# Substitutions in an antibody Fv against a DUF4258 domain-containing protein

The target was a DUF4258 domain-containing protein from Sphingobacteriaceae.

Target sequence: MDFIFSNHALQQINLRNISSKTVERIMENTDQILKQENKLIYQSLIRGDDKDYLIRIFVNHLVDPAVIITAYKTSKINKYL

Starting Fv, numbered sequentially along each chain: VH: DVQLQESGPSLVKPSQTLSLTCSVTGDASRMVFWSWIRKFPGNRLEYMGYVNYLGKTNYNPSLKSRISITRDTSKNQYYLDLNSVTTEDTATYYCANLYKGYWGQGTLVTVSA VL: DIVLTQSPATLSVTPGNSVSLSCRASQSIDGVIHWYQQKSHESPRLLIKYLLHRVSGIPSRFRGRGRGTRFRLSINSVETEDFGMYFCQQSYSYPWTFGGGTKLEIK

Computed backbone of the complex, before any changes:
């Protein structure tokens, strides 16, 4: 895998109840990539039992290996998709 | 493992609507974006637009209101309609998902009287 | 629209030698550039996405580089299966656009 987690990202995904394995799967096979100045947002739809949500992963793609900065999940799918 | 296959007429008369189908096999439930791209004679590629999981679309402005991309999730199919075609719409048409790198084999459509 | 200019139009190389294919954007695109290979009678094949990310299954001899408006695809020790068309593509701004292509051919 060509990505590494920052310490901040590890803390944030733990606090937000997002597994590192889920983040790694999304990094390998994402639904969409959006741009934000000097970084990318890898985002994927997760279909849950009750409702769908979007995981959004912020990545510095201009370094090698790329660095996962943070991630969060949101139910506001229409806002970002 | 996902496969995409274009189908539709190979010859369309000017002023008619070009209609193509993309059939998706394999794990189609994991795709969220469905795009069409065309390749003109002379190797120029043009991104035409997409439809997404929510039914939202984004079309190349050069195609204005001539283009429609729709989907039928019950059939794992999505569609391209291009209205009022001219000979300049002669191209090989691909369905694709550019985020995942999936492309169909392409289908040549000739617009001729 | 963002124009991508690829040069040279044709590049002749003996297998085993290394090459570099150029793509210049009409404005800065923040590394949001992709490279495809297309062989005769085949669909485009994604090689590199987002400047540096080699797609799974693509040989390590393919490498993306660049900054600002100037980008290159390097192929170290070209193999006979590498001959064909190469396109760059940007997804920084709609409409997404492709370069005109570089034909890589045997010398």
């Amino acid at each position: 895998m060509d990505f590494i987690f920052s310490n901040h990202a590890l803390q944030q995904i733990n606090l937000r109840n997002i597994s590192s394995k889920t983040v790694e799967r999304i990094m390998e096979n994402t639904d969409q990539i959006l741009k934000q100045e000097n970084k990318l947002i890898y985002q994927s739809l997760i279909r849950g039992d009750d409702k769908d949500y979007l995981i959004r992963i912020f990545v510095n793609h201009l370094v090698d290996p790329a660095v996962i900065i943070t991630a969060y999940k949101t139910s506001k799918i229409n806002k970002y998709l | 493992d996902v496969q995409l296959q274009e189908s539709g007429p190979s010859l369309v008369k000017p002023s008619q609507t070009l209609s193509l189908t993309c059939s998706v096999t394999g794990d189609a439930s994991r795709m969220v974006f469905w795009s069409w791209i065309r390749k003109f004679p002379g190797n120029r590629l043009e991104y035409m637009g997409y439809v997404n999981y929510l039914g939202k679309t984004n079309y190349n402005p050069s195609l204005k209101s001539r283009i429609s991309i729709t989907r039928d999730t019950s059939k794992n199919q999505y569609y391209l309609d291009l209205n009022s075609v001219t000979t300049e719409d002669t191209a090989t048409y691909y369905c694709a998902n550019l985020y995942k790198g999936y492309w169909g084999q392409g289908t040549l459509v000739t617009v001729s009287a | 629209d963002i124009v991508l200019t690829q040069s040279p139009a044709t590049l002749s190389v003996t297998p085993g030698n290394s090459v570099s294919l150029s793509c210049r954007a009409s404005q800065s695109i923040d590394g949001v550039i992709h490279w495809y290979q297309q062989k005769s009678h085949e669909s485009p094949r994604l090689l590199i996405k987002y400047l540096l990310h080699r797609v799974s299954g693509i040989p390590s001899r393919f490498r993306g580089r660049g900054r600002g408006t100037r980008f290159r695809l390097s192929i170290n020790s070209v193999e006979t299966e590498d001959f064909g068309m190469y396109f760059c593509q940007q997804s920084y701004s709609y409409p997404w656009t492709f370069g005109g292509g570089t034909k890589l051919e045997i010398k």

All structures and binding outcomes described here were computed predictions, not measurements.

## Step 1. Light-chain G31D/Y92D

With light-chain G31D/Y92D, binding was predicted to be poorer than for the starting design. Asp31 formed a salt bridge with target Lys35 and a hydrogen bond with target His61, where glycine had made little contact. Asp92, however, lost the tyrosine's packing against that lysine, which the new polar contacts may not have offset.

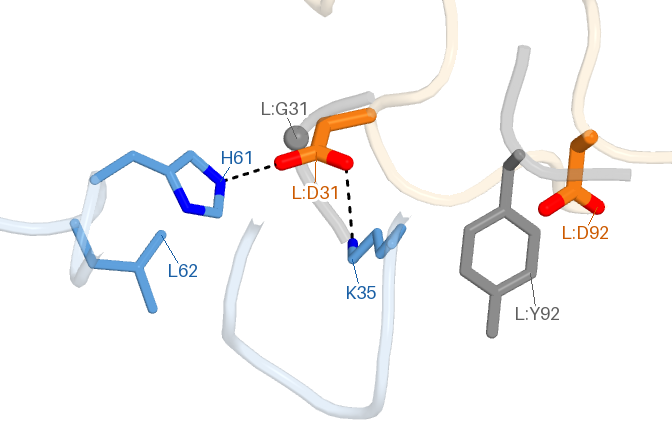
Light-chain G31D/Y92D, with old side chains in gray, new ones in orange, and target Lys35, His61 and Leu62 in blue. Here and below, any dashes link polar atoms that lie close in one sampled model; a bond that most other predictions lack is treated as absent in the text.

## Step 2. Light-chain V32M/S93N

When light-chain V32M/S93N was applied, predicted binding rose sharply, and both substitutions were kept. In CDR-L1, Met32 packed against target Lys35 and Leu40, which valine had only grazed. In CDR-L3, Asn93 hydrogen-bonded to the same lysine, whereas serine had lacked a stable contact. Longer side chains plausibly closed gaps, although neither was tested alone.

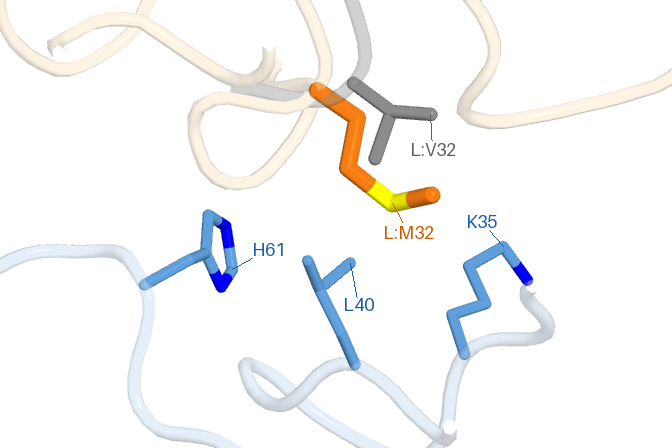
Light-chain V32M with target Lys35, Leu40 and His61.

## Step 3. Heavy-chain L54M/Y99E

Heavy-chain variant L54M/Y99E had far lower predicted affinity than the best design so far. Met54 gave up leucine's packing against target Leu81. In CDR-H3, Glu99 retained the contacts with target Ile33 but lost the ring's packing against target Gln32. Reduced packing at either site could have been responsible.

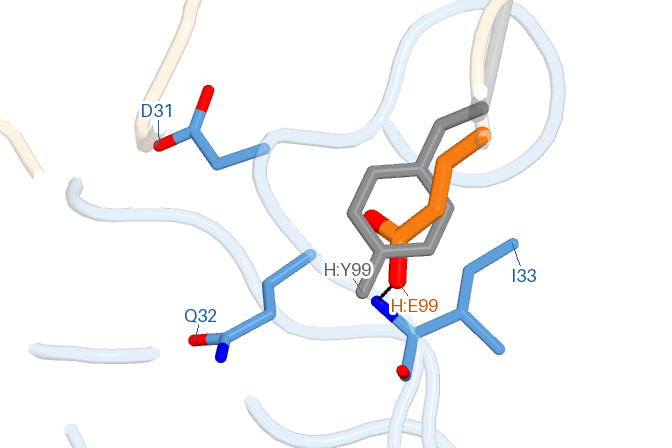
Heavy-chain Y99E with target Asp31, Gln32 and Ile33.

## Step 4. Heavy-chain K56H/light-chain L51I

With heavy-chain K56H/light-chain L51I, binding was expected to be much poorer. Lys56 had packed against target Leu81 and hydrogen-bonded to its backbone, while Leu51 had only brushed target Leu62. Histidine may lack lysine's reach, but the variant could not be placed reliably on the target.

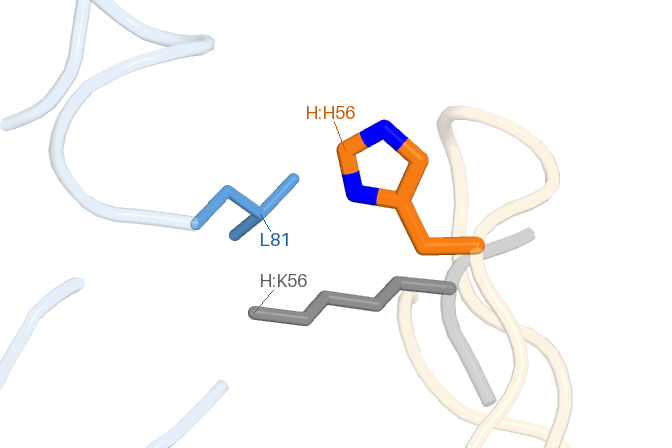
Heavy-chain K56H with target Leu81.

## Step 5. Light-chain L51E/H53Y

Applying light-chain L51E/H53Y sent predicted binding steeply down. In CDR-L2, His53 had rested against target Met1, Asp64 and Ala66 and hydrogen-bonded to the backbone of target His61. No dependable complex emerged, so a poorly fitting tyrosine or an unfavorable charge beside target Leu62 remained conjecture.

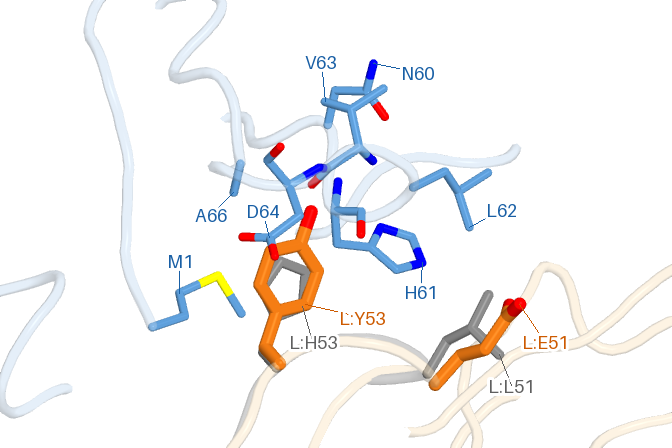
Light-chain L51E/H53Y, overlaid on the earlier pose, with target Met1, His61, Leu62, Asp64 and Ala66.

## Step 6. Heavy-chain F33R/Y53L

For heavy-chain F33R/Y53L, computed affinity was far below that of the best design so far. Arg33, like phenylalanine, made only marginal contact. In CDR-H2, Tyr53 had spanned target Leu45 and Leu81, but leucine reached only the latter. Heavy-chain Lys56 also lost its hold on target Leu81, suggesting a less secure loop.

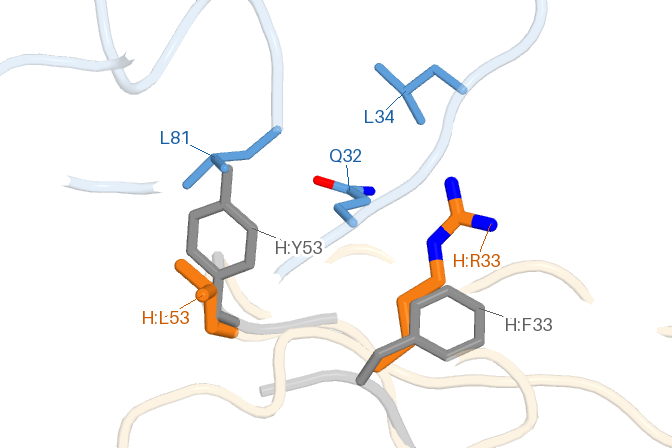
Heavy-chain F33R/Y53L, with the earlier binder overlaid on the new pose, beside target Gln32, Leu34 and Leu81.

## Step 7. Heavy-chain Y53V/K100Y

With heavy-chain Y53V/K100Y, binding was predicted to be much weaker. The pair removed the ring lying against target Leu45 and Leu81, and the lysine that hydrogen-bonded to target Asn29 and the Thr30 backbone. Either loss may have mattered, but the new arrangement was too uncertain to interpret.

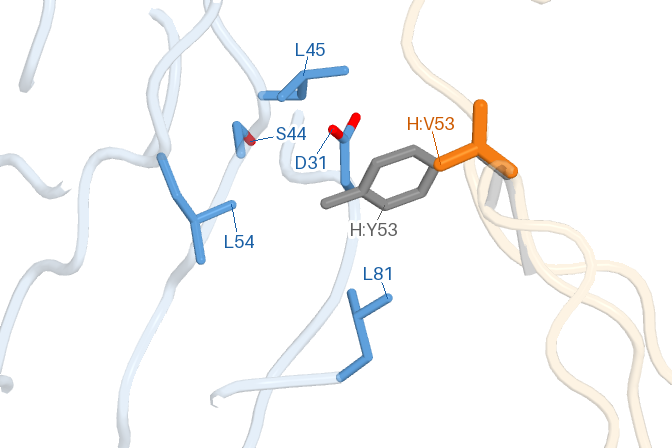
Heavy-chain Y53V, overlaid on the earlier pose, with target Asp31, Leu45 and Leu81.

## Step 8. Light-chain Y92E

When light-chain Y92E was introduced, predicted binding fell sharply. Glutamate replaced aromatic packing against target Lys35 with a salt bridge, while heavy-chain Lys56 and Tyr99 lost hydrogen bonds to the target backbone. Together with step 1, this suggested that a ring alongside the lysine suited position 92 better than an opposite charge.

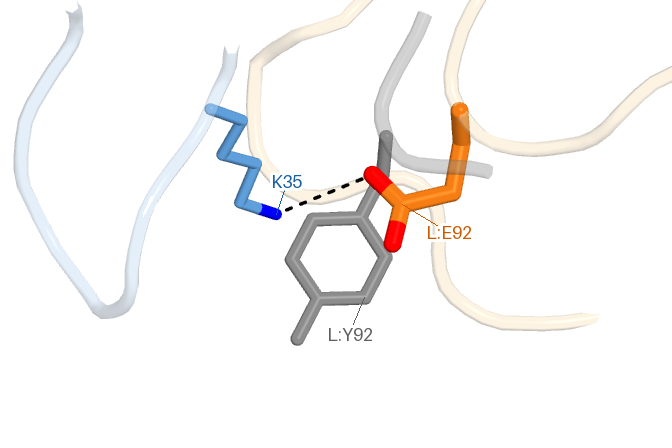
Light-chain Y92E with target Lys35.

## Step 9. Heavy-chain Y53K

Heavy-chain variant Y53K had higher predicted affinity than the best design so far and was carried forward. Lys53 gave up target Leu81 but still packed against target Leu45, and it added packing and a salt bridge with target Asp31. Its long hydrocarbon stem apparently preserved a contact that leucine had missed, while delivering a complementary charge.

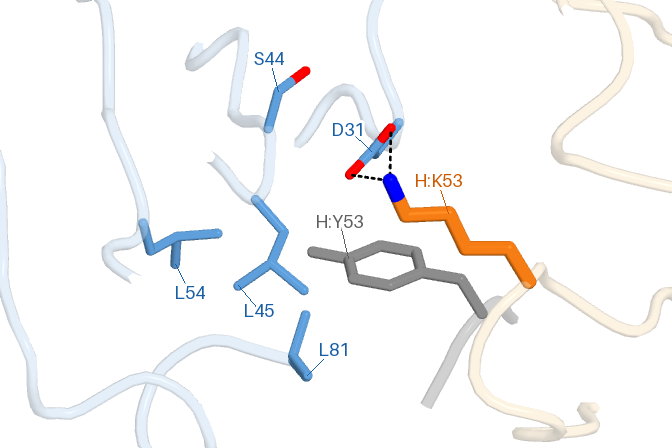
Heavy-chain Y53K with target Asp31, Leu45 and Leu81.

## Step 10. Light-chain D30Y/K49F

With light-chain D30Y/K49F, binding was expected to be comparable, and the pair was not adopted. Tyr30 kept the packing against target Asn38 and the main-chain hydrogen bond to target His61, losing a bond to the Asn38 backbone. Framework Phe49 met target Met1 as lysine had. Largely conserved contacts probably explained the tolerance.

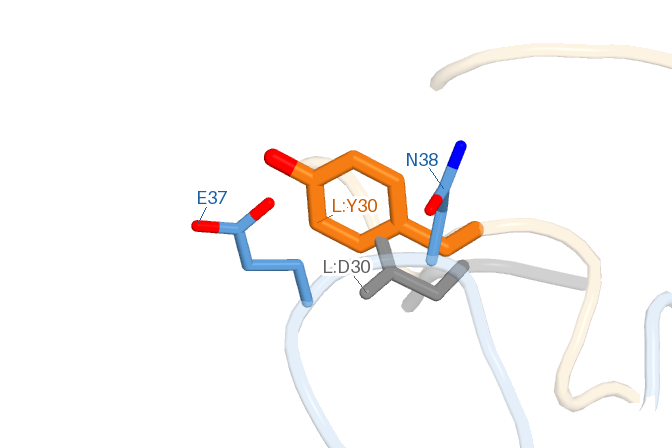
Light-chain D30Y with target Glu37 and Asn38.

## Step 11. Light-chain M32F

Applying light-chain M32F lowered predicted binding. Phenylalanine still packed against target Lys35 and Leu40 and added target His61, but light-chain Asp30, Tyr92 and Asn93 each lost a hydrogen bond to the target. The rigid ring may have disturbed neighbors that flexible methionine accommodated.

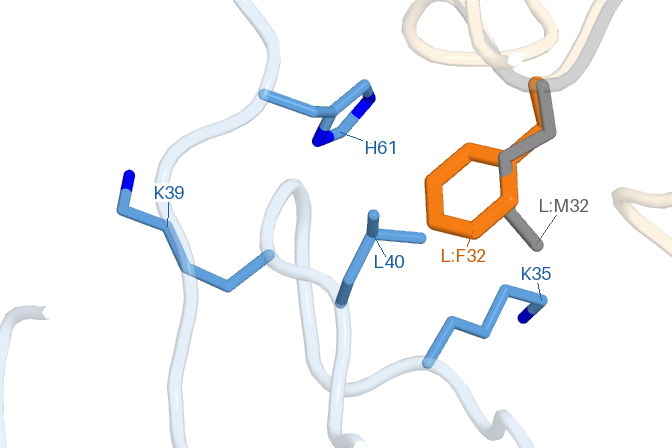
Light-chain M32F with target Lys35, Lys39, Leu40 and His61.

## Step 12. Heavy-chain R30G/light-chain L52Y

For heavy-chain R30G/light-chain L52Y, modelled affinity was far lower than for the best design so far. Arg30 had only skimmed target Asn29, whereas Leu52 had packed against target Leu62 and Val63. Added loop flexibility or a hydroxyl on this nonpolar patch might have been costly, but no reliable structure distinguished these possibilities.

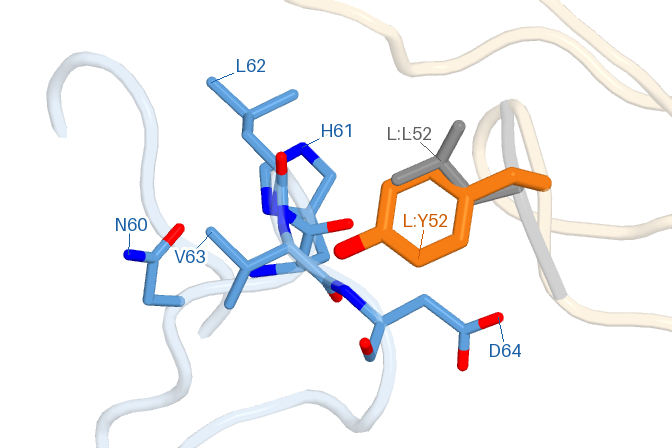
Light-chain L52Y, overlaid on the earlier pose, with target Leu62, Val63 and Asp64.

## Step 13. Heavy-chain Y50R/Y99W

With heavy-chain Y50R/Y99W, binding was predicted to be much poorer. Tyr50 had lightly touched target Gln32, and arginine found no lasting partner. Trp99 stayed against target Ile33 but lost the hydrogen bond to its backbone and the packing against target Gln32, so the larger ring may have fitted less well.

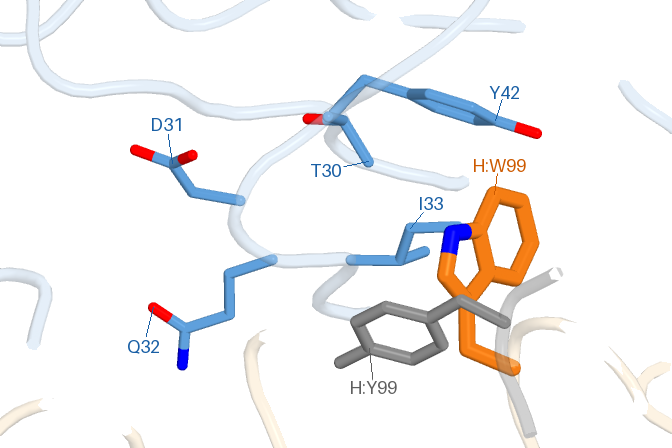
Heavy-chain Y99W with target Asp31, Gln32, Ile33 and Tyr42.

## Step 14. Heavy-chain Y99F

When heavy-chain Y99F was applied alone, predicted binding dropped steeply. Phenylalanine, which lacks only tyrosine's hydroxyl, still packed against target Ile33 but neither bonded to its backbone nor packed against target Gln32. The hydroxyl probably helped to seat the ring on this strand.

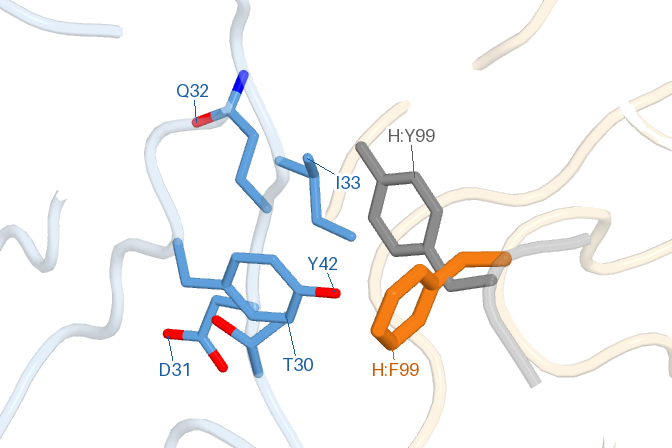
Heavy-chain Y99F with target Asp31, Gln32, Ile33 and Tyr42.

## Step 15. Heavy-chain F33W/light-chain Y92E

The heavy-chain F33W/light-chain Y92E variant had much lower computed affinity than the best design so far. Phe33 had scarcely contacted target Asp31, while Tyr92 had engaged target Lys35 through packing and a main-chain hydrogen bond. The variant's placement was uncertain. The result agreed with step 8, leaving tryptophan's own effect unknown.

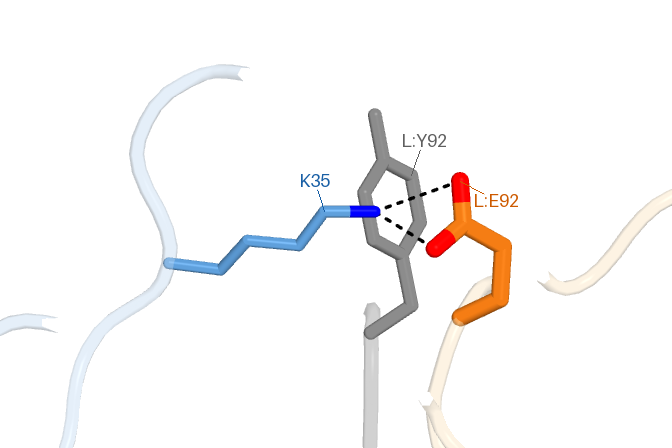
Light-chain Y92E with target Lys35.

## Step 16. Heavy-chain G101D/light-chain L52F

With heavy-chain G101D/light-chain L52F, binding was predicted to be better, and both substitutions were retained. Phe52 extended leucine's packing against target Leu62 and Val63 to Asp64. Asp101, like glycine, made no persistent contact. Heavy-chain Val32, Phe33 and Leu54 gained packing, although heavy-chain Lys53 lost its salt bridge and Tyr99 its bond to the target backbone. Broader packing may explain the gain, but an indirect contribution from Asp101 was not excluded.

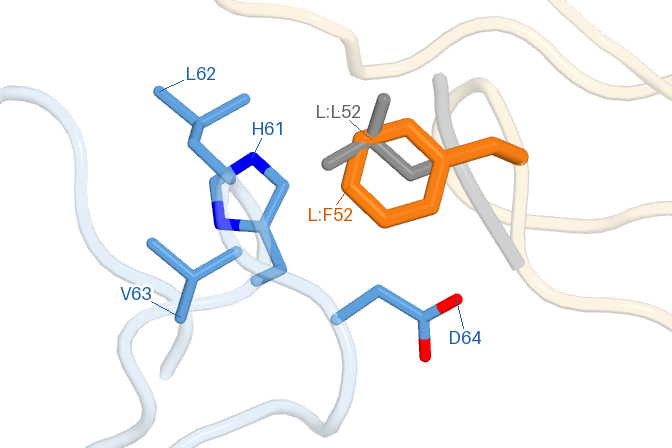
Light-chain L52F with target His61, Leu62, Val63 and Asp64.

## Step 17. Light-chain M32I/F52N

Introducing light-chain M32I/F52N greatly reduced predicted binding. Met32 had lain against target Lys35 and Leu40, and Phe52 across target Leu62 to Asp64. Shorter, branched isoleucine and small, polar asparagine may have covered these surfaces poorly, though no trustworthy complex was obtained.

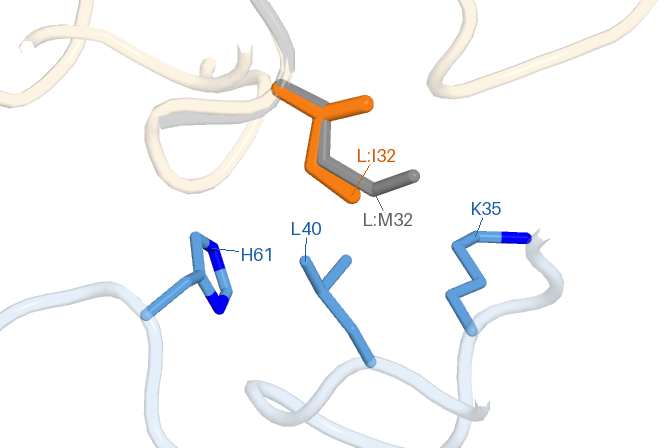
Light-chain M32I, overlaid on the earlier pose, with target Lys35, Leu40 and His61.

## Step 18. Heavy-chain L54I/Y99F

Heavy-chain variant L54I/Y99F had lower predicted affinity than the best design so far. Ile54 still packed against target Asn78 and Leu81, and Phe99 against target Asp31, Gln32 and Ile33. Only the hydrogen bond from heavy-chain Lys56 to the target Leu81 backbone disappeared, so the contacts explained little of the decline.

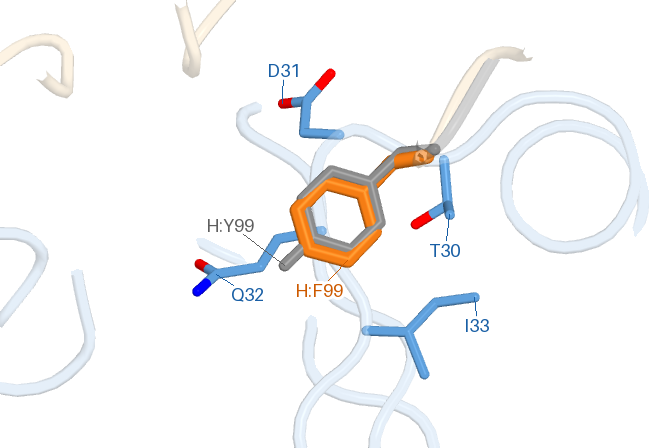
Heavy-chain Y99F with target Thr30, Asp31, Gln32 and Ile33.

## Final design and target preferences

The best design overall carried heavy-chain Y53K/G101D and light-chain V32M/L52F/S93N. It was predicted to bind far better than the starting design, with a confidently modelled interface.

Final sequence: VH: DVQLQESGPSLVKPSQTLSLTCSVTGDASRMVFWSWIRKFPGNRLEYMGYVNKLGKTNYNPSLKSRISITRDTSKNQYYLDLNSVTTEDTATYYCANLYKDYWGQGTLVTVSA VL: DIVLTQSPATLSVTPGNSVSLSCRASQSIDGMIHWYQQKSHESPRLLIKYLFHRVSGIPSRFRGRGRGTRFRLSINSVETEDFGMYFCQQSYNYPWTFGGGTKLEIK

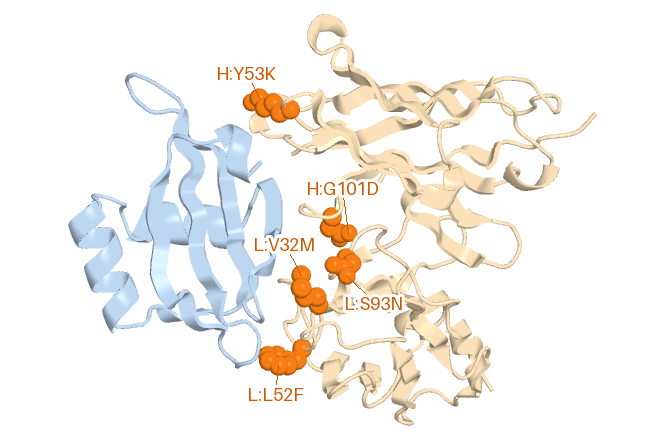
The final complex, with the target in pale blue, the binder in pale orange and side chains differing from the start as orange spheres.

In the light chain, the predictions favored surrounding target Lys35 with flexible Met32, aromatic Tyr92 and hydrogen-bonding Asn93. Nonpolar Phe52 suited the target loop from Leu62 to Asp64, flanked by Tyr50 and His53 against target Met1 and His61. Light-chain positions 30 and 49 tolerated the one pair tried.

In the heavy chain, the predictions favored Tyr99, with its hydroxyl, on the target strand from Asp31 to Ile33, and positively charged Lys100 beside target Asn29 and Asp31. Hydrophobic Leu54 and hydrogen-bonding Lys56 engaged target Asn78 and Leu81. Lysine was preferred at position 53, although its salt bridge did not persist.

The predictions argued against acidic residues at light-chain position 92, phenylalanine at light-chain position 32 and replacement of heavy-chain Tyr99. Short aliphatic residues at heavy-chain position 53 and polar groups at light-chain position 52 also fared poorly, but were tested only in pairs. A new salt bridge or larger ring was not enough by itself, and each had to be weighed against the packing and hydrogen bonds it displaced.